User: The target is the flagellar basal body rod protein FlgB, from Burkholderiales: MDIGSSSSALTVESVRLALDASSMRQRVIADNIANVNSANHVRMRVVFEDKLAQALAAAQGSQDTDAASLLAGAQPELEAVPGPQTKVELDSEMVKLSENSLRYHALTRGLSRYFSMASAVVSGGRG
The starting design is a 69-residue minibinder: NKAAFEVLNFIFELFLKLPLLNDLVEKAEKFLDKAEKEFDEFLKEGDKFDPKEAKKKLQDLKDEIMKEN

Predicted complex (target, then binder):
């Protein structure tokens, strides 16, 4: 079983980083909700998906096979929302919280499906 | 089978590139459901499937799902 191949390790690490980004977003959204009445609150966002896309594109042209090295630039990061700061809108943040929960569950199911499908490859079919 | 792993990893490359923002999570789940079914059919073909053709079909599937509304 070649579960440690560089392409498969890269895929698994990418999903893991996506889960990290979703976890960070949950905390950010919860923080926004907790500060809905604060005029001084600085709204934060999580930057991840463009960083992942760039890292994966660069990995296709790279001789490096270490997933951690290839994805070092794709770690999710917090930054202040660019532009003028507006008040937190509670209804909007509650929708974002629900959507992010669905996103997190989609990613956990995706990881489970990846290993199920990989097992099928090794065994020559579903079994 | 390296061709099968190539296709599997491509499926998840496409899945992770789908916008997992707002109302698009449902489309990403739908893509993965359909892609898994296509993948199972590819496995039944054994060494006869062409990974380049499989990737094209999966890319077309992604594009079709993203155009649905």
């Amino acid at each position: 079983m070649d579960i440690g191949s560089s392409s498969s390790a890269l895929t698994v690490e990418s999903v893991r980083l996506a889960l990290d980004a979703s976890s960070m977003r949950q905390r950010v959204i919860a923080d926004n909700i907790a500060n809905v009445n604060s005029a001084n609150h600085v709204r934060m966002r999580v930057v991840f998906e463009d960083k992942l896309a760039q890292a994966l594109a660069a990995a296709q042209g790279s001789q490096d096979t270490d997933a951690a090295s290839l994805l070092a630039g794709a770690q999710p990061e917090l930054e202040a929302v660019p532009g003028p700061q507006t008040k937190v809108e509670l209804d909007s943040e509650m929708v974002k919280l629900s959507e992010n929960s669905l996103r997190y569950h989609a990613l956990t199911r995706g990881l489970s499906r990846y290993f199920s499908m990989a097992s099928a490859v090794v065994s020559g079919g579903r079994g | 089978n390296k061709a099968a792993f190539e296709v599997l990893n491509f499926i998840f490359e496409l899945f992770l590139k789908l916008p997992l923002l707002n109302d698009l999570v449902e489309k990403a789940e739908k893509f993965l459901d359909k892609a898994e079914k296509e993948f199972d059919e590819f496995l039944k073909e054994g060494d006869k499937f062409d990974p380049k053709e499989a990737k094209k079909k999966l890319q077309d599937l992604k594009d079709e799902i993203m155009k649905e509304n």
Where do they meet?

Expert: The binder's first two helices lie against a mostly helical site, including target Ser7 to Val15 and Leu102 to Val122. All structures and binding outcomes here are computed, not measured. Each variant makes swaps in the template, the best binder so far.

User: What happens with asparagine 1 to leucine and phenylalanine 5 to isoleucine?

Expert: Computed binding goes down. Leu1 settles against target Val121, but in helix 1, Ile5 reaches only that valine, whereas phenylalanine also covers target Ala118 and Val122. This nonpolar patch may need a broader side chain.

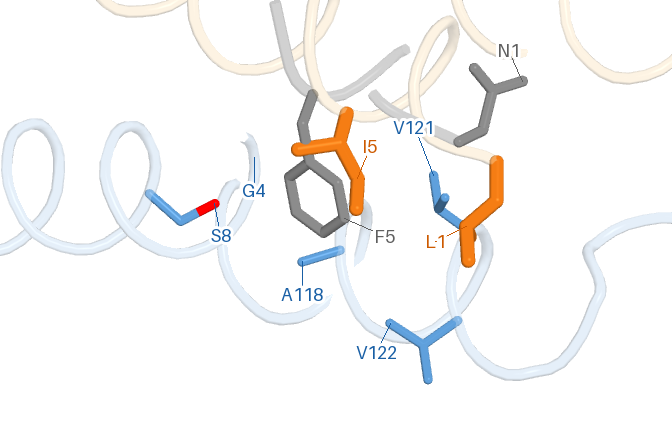
Phenylalanine 5 to isoleucine and asparagine 1 to leucine near target Ala118, Val121 and Val122, with old side chains gray, new ones orange and target residues blue. Dashes in these pictures mark polar contacts in a single prediction; the discussion ignores those that don't recur across predictions.

User: And phenylalanine 5 to methionine with phenylalanine 39 to isoleucine?

Expert: The pair lowers computed binding. Met5 trades target Val122 for Ile3. In helix 2, Ile39 only grazes target Met117 and Val121, which the larger ring rests against.

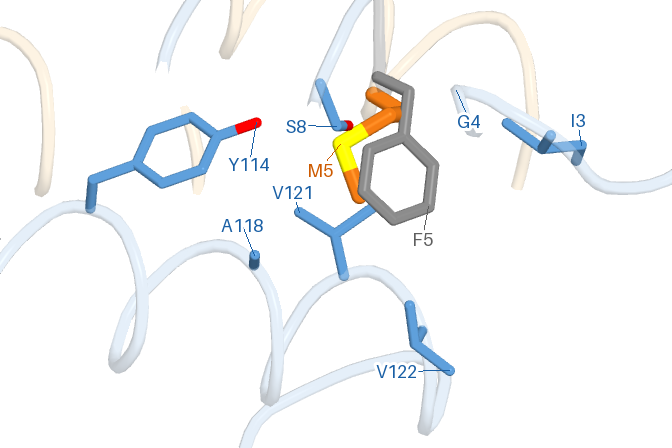
Phenylalanine 5 to methionine near target Ile3, Ala118 and Val121.

User: Phenylalanine 15 to methionine and leucine 43 to tryptophan?

Expert: Computed binding falls. Position 15 loses its faint touch on the target, and bulky Trp43 shifts from target Ala120 to Val121, Gly124 and Gly125. Binder Phe12 also leaves target Arg113 and Met117, perhaps the greater cost.

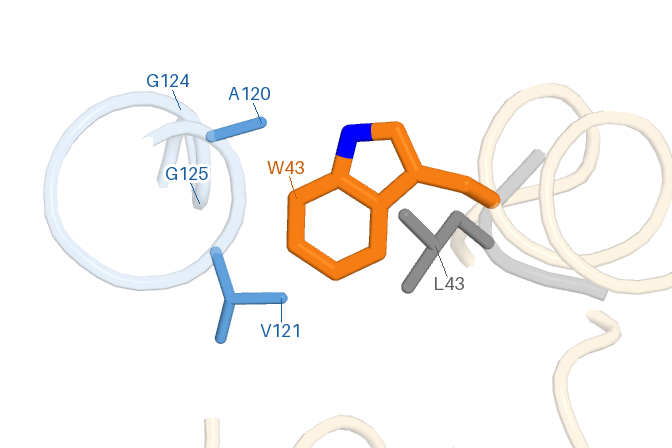
Leucine 43 to tryptophan near target Ala120, Val121, Gly124 and Gly125.

User: What about asparagine 9 to aspartate and glutamate 13 to methionine?

Expert: Computed binding goes up, and this becomes the template. Asp9 keeps asparagine's hydrogen bonds to target Thr11 and Tyr114, adding Ser7, Ser8 and the Ser8 backbone. A carboxylate plausibly suits these hydroxyls and the start of a helix. Position 13 only brushes target Gln60 either way, so Asp9 is the likelier contributor, though it isn't tested alone.

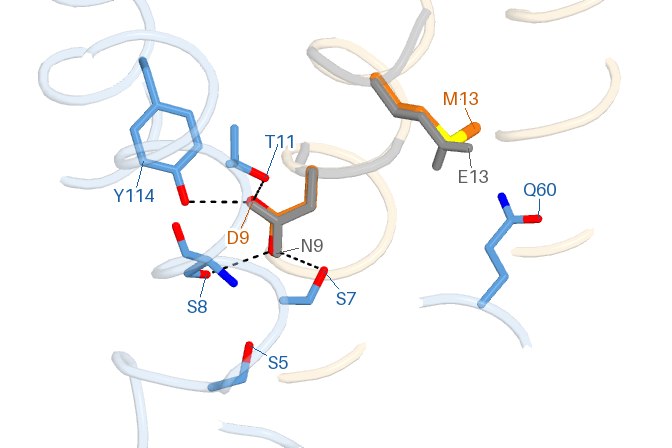
Asparagine 9 to aspartate and glutamate 13 to methionine, with target Ser7, Ser8, Thr11, Gln60 and Tyr114.

User: Aspartate 9 to glycine and phenylalanine 12 to glutamine?

Expert: Computed binding drops sharply. Glycine has no side chain to hold the hydrogen-bond network. Gln12 bonds to the target's Gly110 backbone but gives up the ring's packing on target Arg113 and Met117.

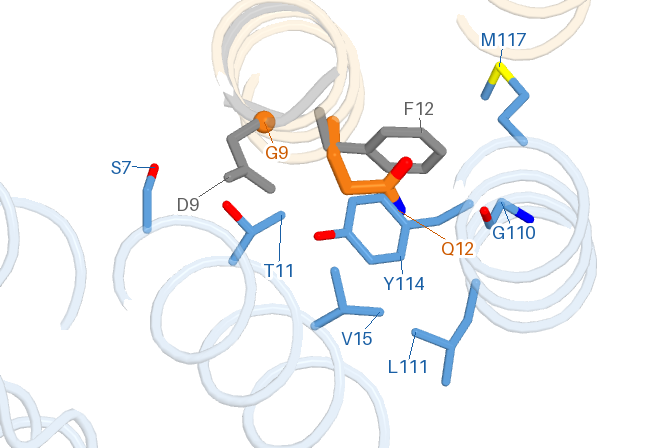
Phenylalanine 12 to glutamine and aspartate 9 to glycine near target Thr11, Gly110 and Tyr114.

User: Isoleucine 11 to methionine and glutamate 36 to valine?

Expert: Down goes computed binding. Met11 makes fuller contact with target Met117, and Val36 still touches it, but valine cannot form glutamate's salt bridge to target Arg113.

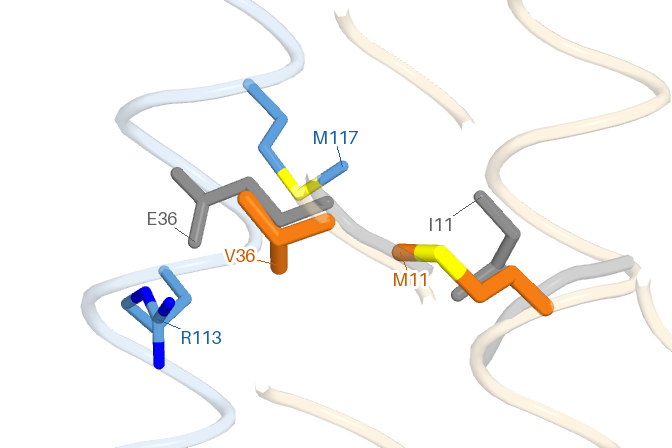
Glutamate 36 to valine and isoleucine 11 to methionine beside target Arg113 and Met117.

User: How about asparagine 1 to glutamine, leucine 8 to methionine, glutamate 36 to arginine and phenylalanine 39 to methionine?

Expert: Computed binding goes down a long way. Positions 1 and 8 keep their contacts, while Met39 loses target Met117. Arg36 hydrogen-bonds to target Ser116 but replaces the partner of target Arg113 with a like charge. That probably hurts, even though binder Glu29 picks up a bridge there.

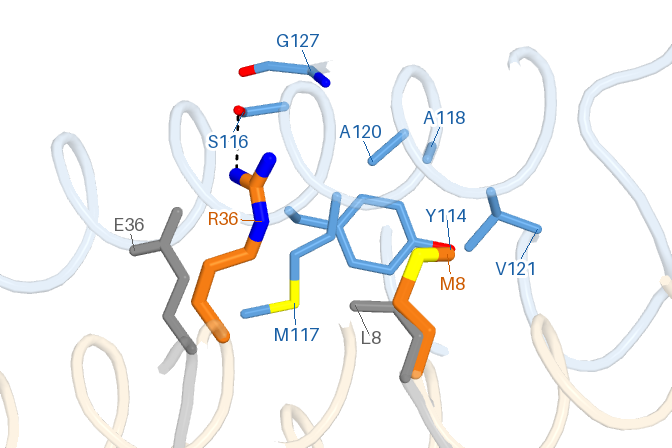
Leucine 8 to methionine and glutamate 36 to arginine near target Tyr114, Ser116 and Met117.

User: Leucine 20 to valine, aspartate 23 to alanine, glutamate 29 to glycine and leucine 43 to methionine?

Expert: There is a large fall in computed binding. Salt bridges vanish from the binder's loop residue Asp23 to target Arg103, and from Glu29 to target Arg109. Val20 loses target Ala18, and Met43 leaves target Ala120. Glycine may also loosen helix 2.

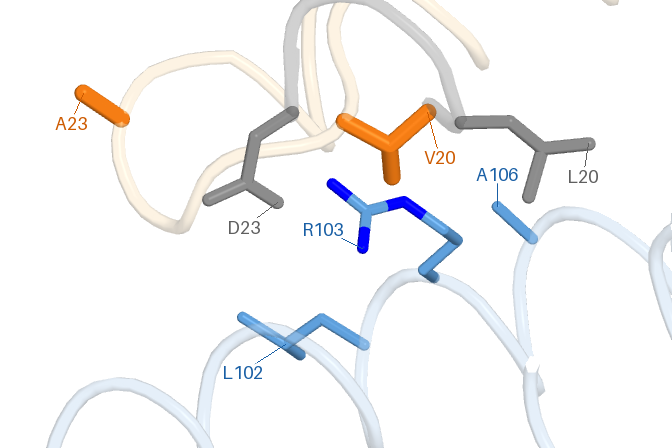
Leucine 20 to valine and aspartate 23 to alanine near target Leu102, Arg103 and Ala106, with the old binder laid onto the new pose.

User: Phenylalanine 12 to leucine and phenylalanine 15 to glutamine?

Expert: Computed binding plunges, and the complex has no reliable placement, so new contacts can't be read. In the template, both rings lie on target Gly110, and Phe12 also spans target Thr11, Arg113, Tyr114 and Met117. Glycine's lack of a side chain may leave room that rings fill well.

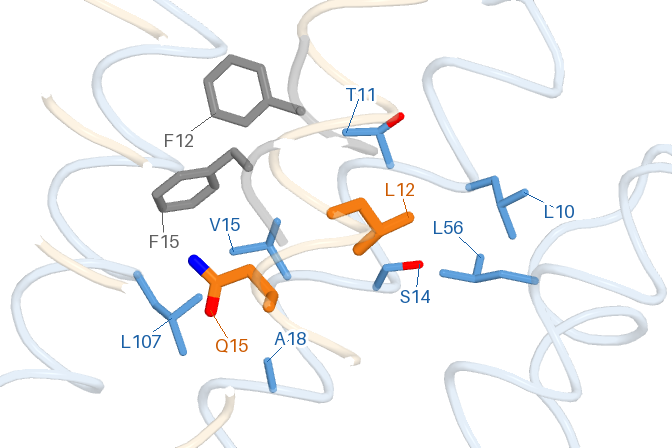
Phenylalanine 12 to leucine and phenylalanine 15 to glutamine near target Thr11, Val15 and Leu107, with the variant laid onto the earlier pose.

User: Leucine 20 to alanine and aspartate 23 to glutamate?

Expert: This reduces computed binding. Ala20 loses leucine's packing on target Ala18 and Arg103. Glu23 keeps the charge but not the bridge to that arginine, so geometry seems to matter too.

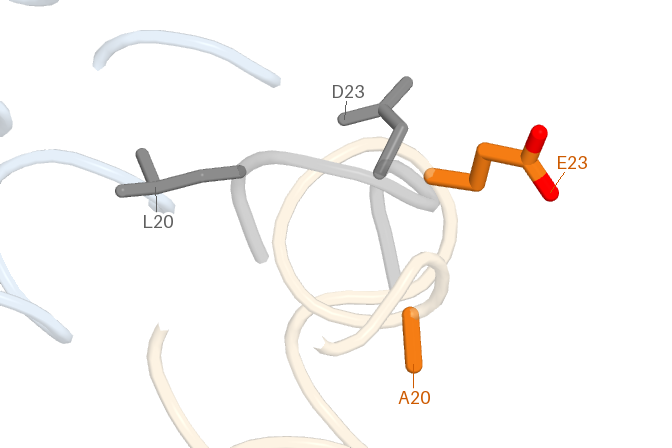
Leucine 20 to alanine and aspartate 23 to glutamate, with the old binder laid onto the new pose and no target residue close enough to draw.

User: Phenylalanine 5 to tyrosine, leucine 21 to glutamine, aspartate 23 to serine and aspartate 33 to glutamate?

Expert: Computed binding declines. Tyr5 keeps target Val121 but loses Ile3 and Ala118, and Gln21 leaves target Glu49. Ser23 and Glu33 lack the aspartates' bridges to target Arg103 and Arg113, respectively. The blame can't be assigned to one swap.

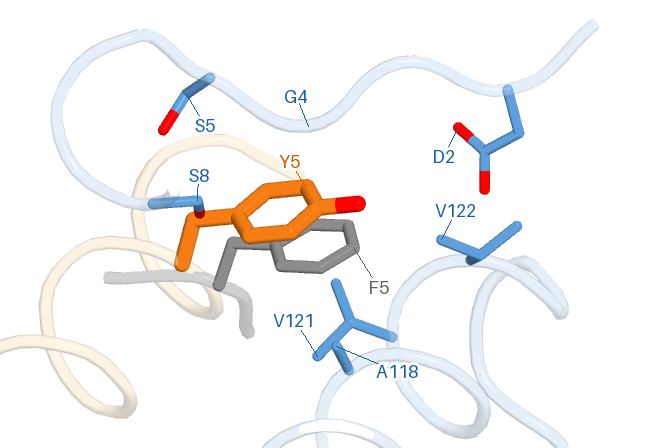
Phenylalanine 5 to tyrosine near target Ala118, Val121 and Val122.

User: And phenylalanine 5 to leucine, leucine 20 to asparagine, leucine 21 to histidine and aspartate 23 to tryptophan?

Expert: Together they take computed binding down. The smaller Leu5 holds only target Val121. Positions 20, 21 and 23 all lose steady contact, giving up packing and the bridge to target Arg103.

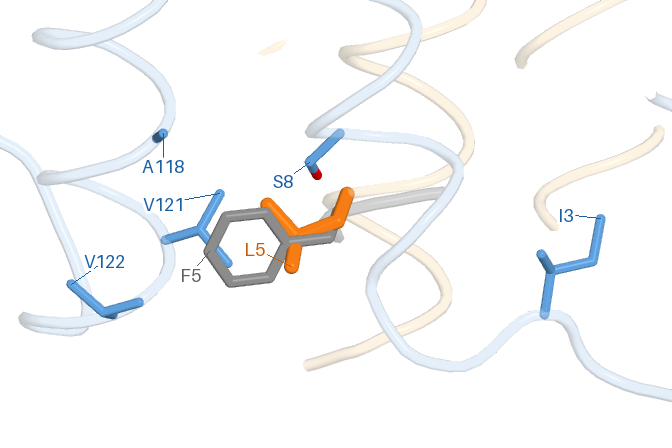
Phenylalanine 5 to leucine near target Ile3, Ala118 and Val121.

User: Aspartate 9 to serine and valine 25 to tryptophan?

Expert: Computed binding falls steeply. Ser9 touches target Ser7 without any of aspartate's hydrogen bonds. In helix 2, the much larger Trp25 keeps target Arg103 and trades Leu102 for Ala106.

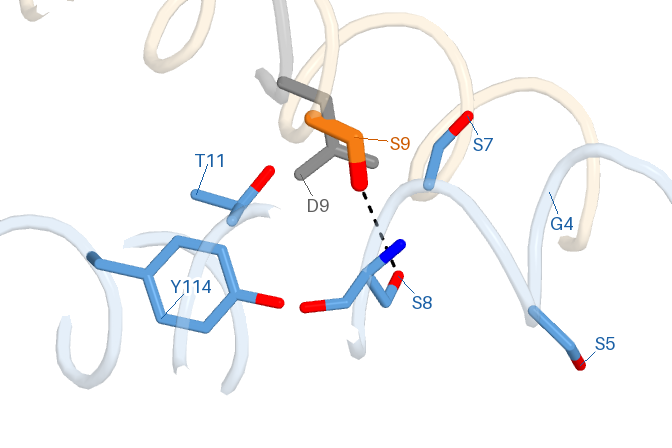
Aspartate 9 to serine near target Ser7, Ser8, Thr11 and Tyr114.

User: Phenylalanine 5 to methionine, now with aspartate 9 to glutamate?

Expert: Computed binding goes down. Met5 loses target Ile3, and Glu9 merely rests on target Tyr114. Its extra carbon probably carries the carboxylate out of position for hydrogen bonding.

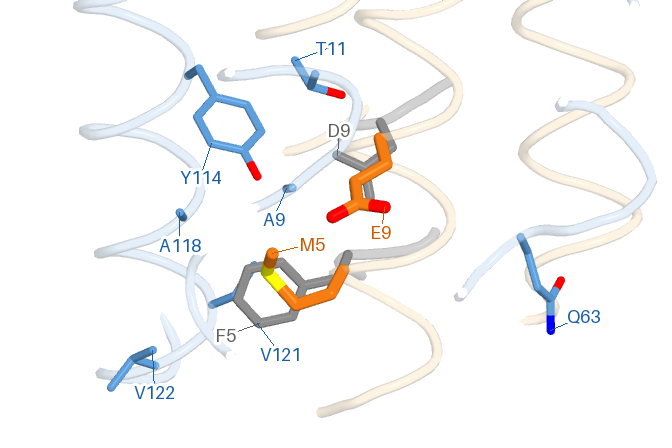
Aspartate 9 to glutamate and phenylalanine 5 to methionine near target Thr11, Tyr114 and Val121.

User: Leucine 20 to lysine and glutamate 36 to glutamine?

Expert: The result is lower computed binding. Lys20 loses leucine's contacts, possibly repelled by target Arg103. Gln36 still reaches target Arg113 and Met117, but a neutral hydrogen bond replaces the salt bridge.

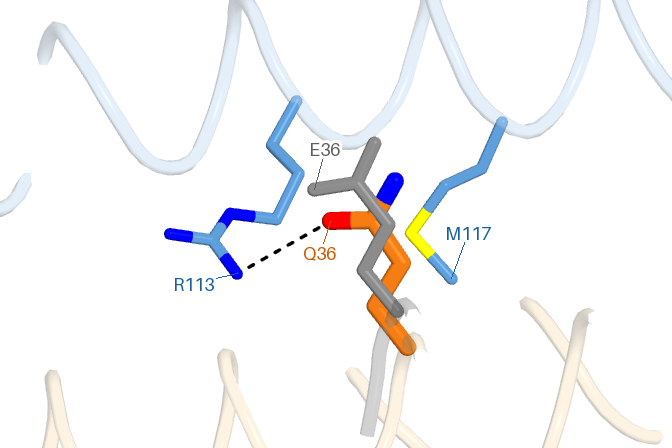
Glutamate 36 to glutamine beside target Arg113 and Met117.

User: Aspartate 9 to serine, paired with leucine 32 to isoleucine?

Expert: Computed binding goes down heavily. Ser9 bonds to target Thr11 and the Ser7 backbone but misses Ser8 and Tyr114. Ile32, branching closer to its backbone, loses leucine's packing and backbone hydrogen bond with target Arg113.

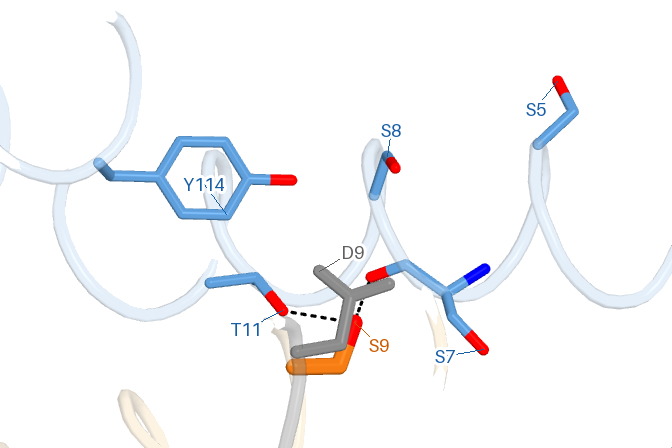
Aspartate 9 to serine among target Ser7, Ser8, Thr11 and Tyr114.

User: Asparagine 1 to phenylalanine, aspartate 9 to asparagine, leucine 20 to methionine and glutamate 36 to asparagine?

Expert: Computed binding decreases. Phe1 gains target Val122 and Gly125, and Met20 moves to target Phe48, Glu49 and Leu52. Asn9 keeps much of the network but no longer bonds to target Ser7 or the Ser8 backbone, while Asn36 loses the bridge to target Arg113. The polar losses may outweigh the new packing.

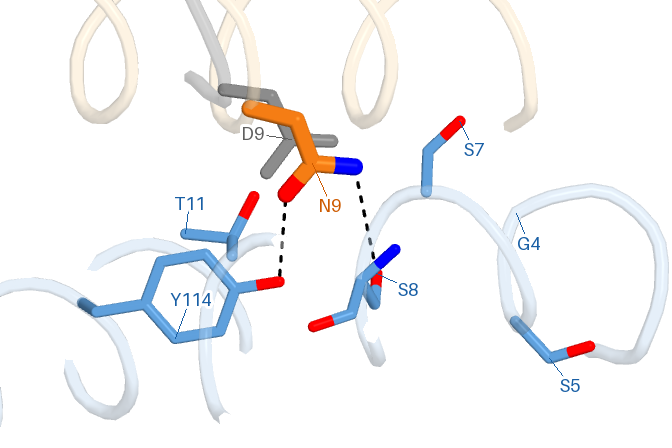
Aspartate 9 to asparagine near target Ser7, Ser8, Thr11 and Tyr114.

User: Phenylalanine 5 to tryptophan with glutamate 36 to valine?

Expert: It lowers computed binding. The broader Trp5 adds target Gly4 and Val122, but Val36 again forfeits the bridge to target Arg113. That loss could mask any benefit from tryptophan.

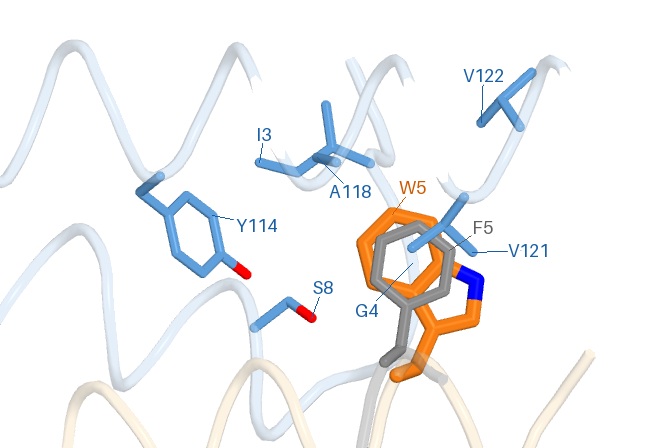
Phenylalanine 5 to tryptophan near target Ile3, Gly4, Ala118, Val121 and Val122.

User: Asparagine 1 to serine, proline 19 to alanine, glutamate 45 to lysine and glutamate 53 to lysine?

Expert: Computed binding goes up, making this the template. Ser1 skims target Val121 as asparagine does, and positions 45 and 53 have no steady target contact before or after. Ala19 loses proline's backbone hydrogen bond to target Arg103, while binder Leu20 gains target Leu107 and binder Val25 loses target Leu102. These contacts don't clearly explain the rise.

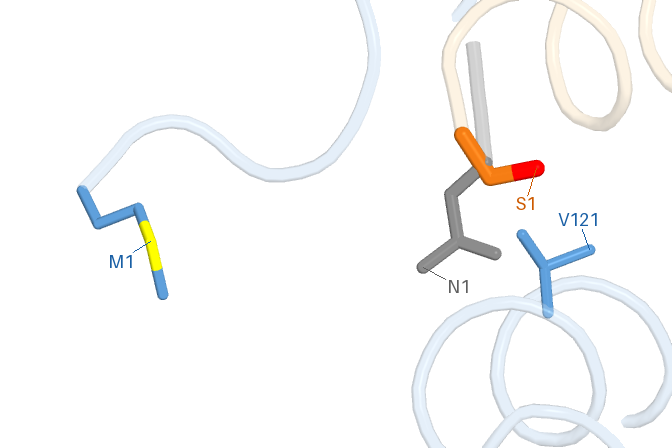
Asparagine 1 to serine near target Met1 and Val121.

User: Which design is best overall?

Expert: That last variant, which also carries asparagine 9 to aspartate and glutamate 13 to methionine. Its interface is confidently predicted, and its sequence is: SKAAFEVLDFIFMLFLKLALLNDLVEKAEKFLDKAEKEFDEFLKKGDKFDPKKAKKKLQDLKDEIMKEN

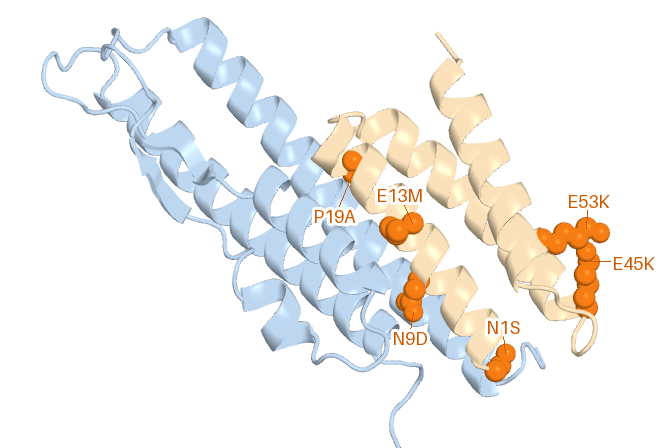
The final complex, with the target pale blue, the binder pale orange and side chains that differ from the start as orange spheres.

User: What does this target want from a binder?

Expert: The swaps all come in groups, so single-position preferences are inferences. The predictions favor aspartate at binder position 9, bonding to target Ser7, Ser8, Thr11 and Tyr114. They favor phenylalanine at binder positions 5, 12, 15 and 39, which, with Leu8, cover the target surface from Gly110 to Val122. Leucines suit binder positions 20 and 32, against target Arg103 and Arg113.

The target's arginines appear to want acidic partners: binder Asp23 for Arg103, Glu29 for Arg109, and Asp33 and Glu36 for Arg113. The predictions argue against replacing the rings with smaller or polar side chains, neutralizing or reversing those charges, or lengthening the aspartates to glutamate. Extra nonpolar contact elsewhere does not appear to make up for those losses.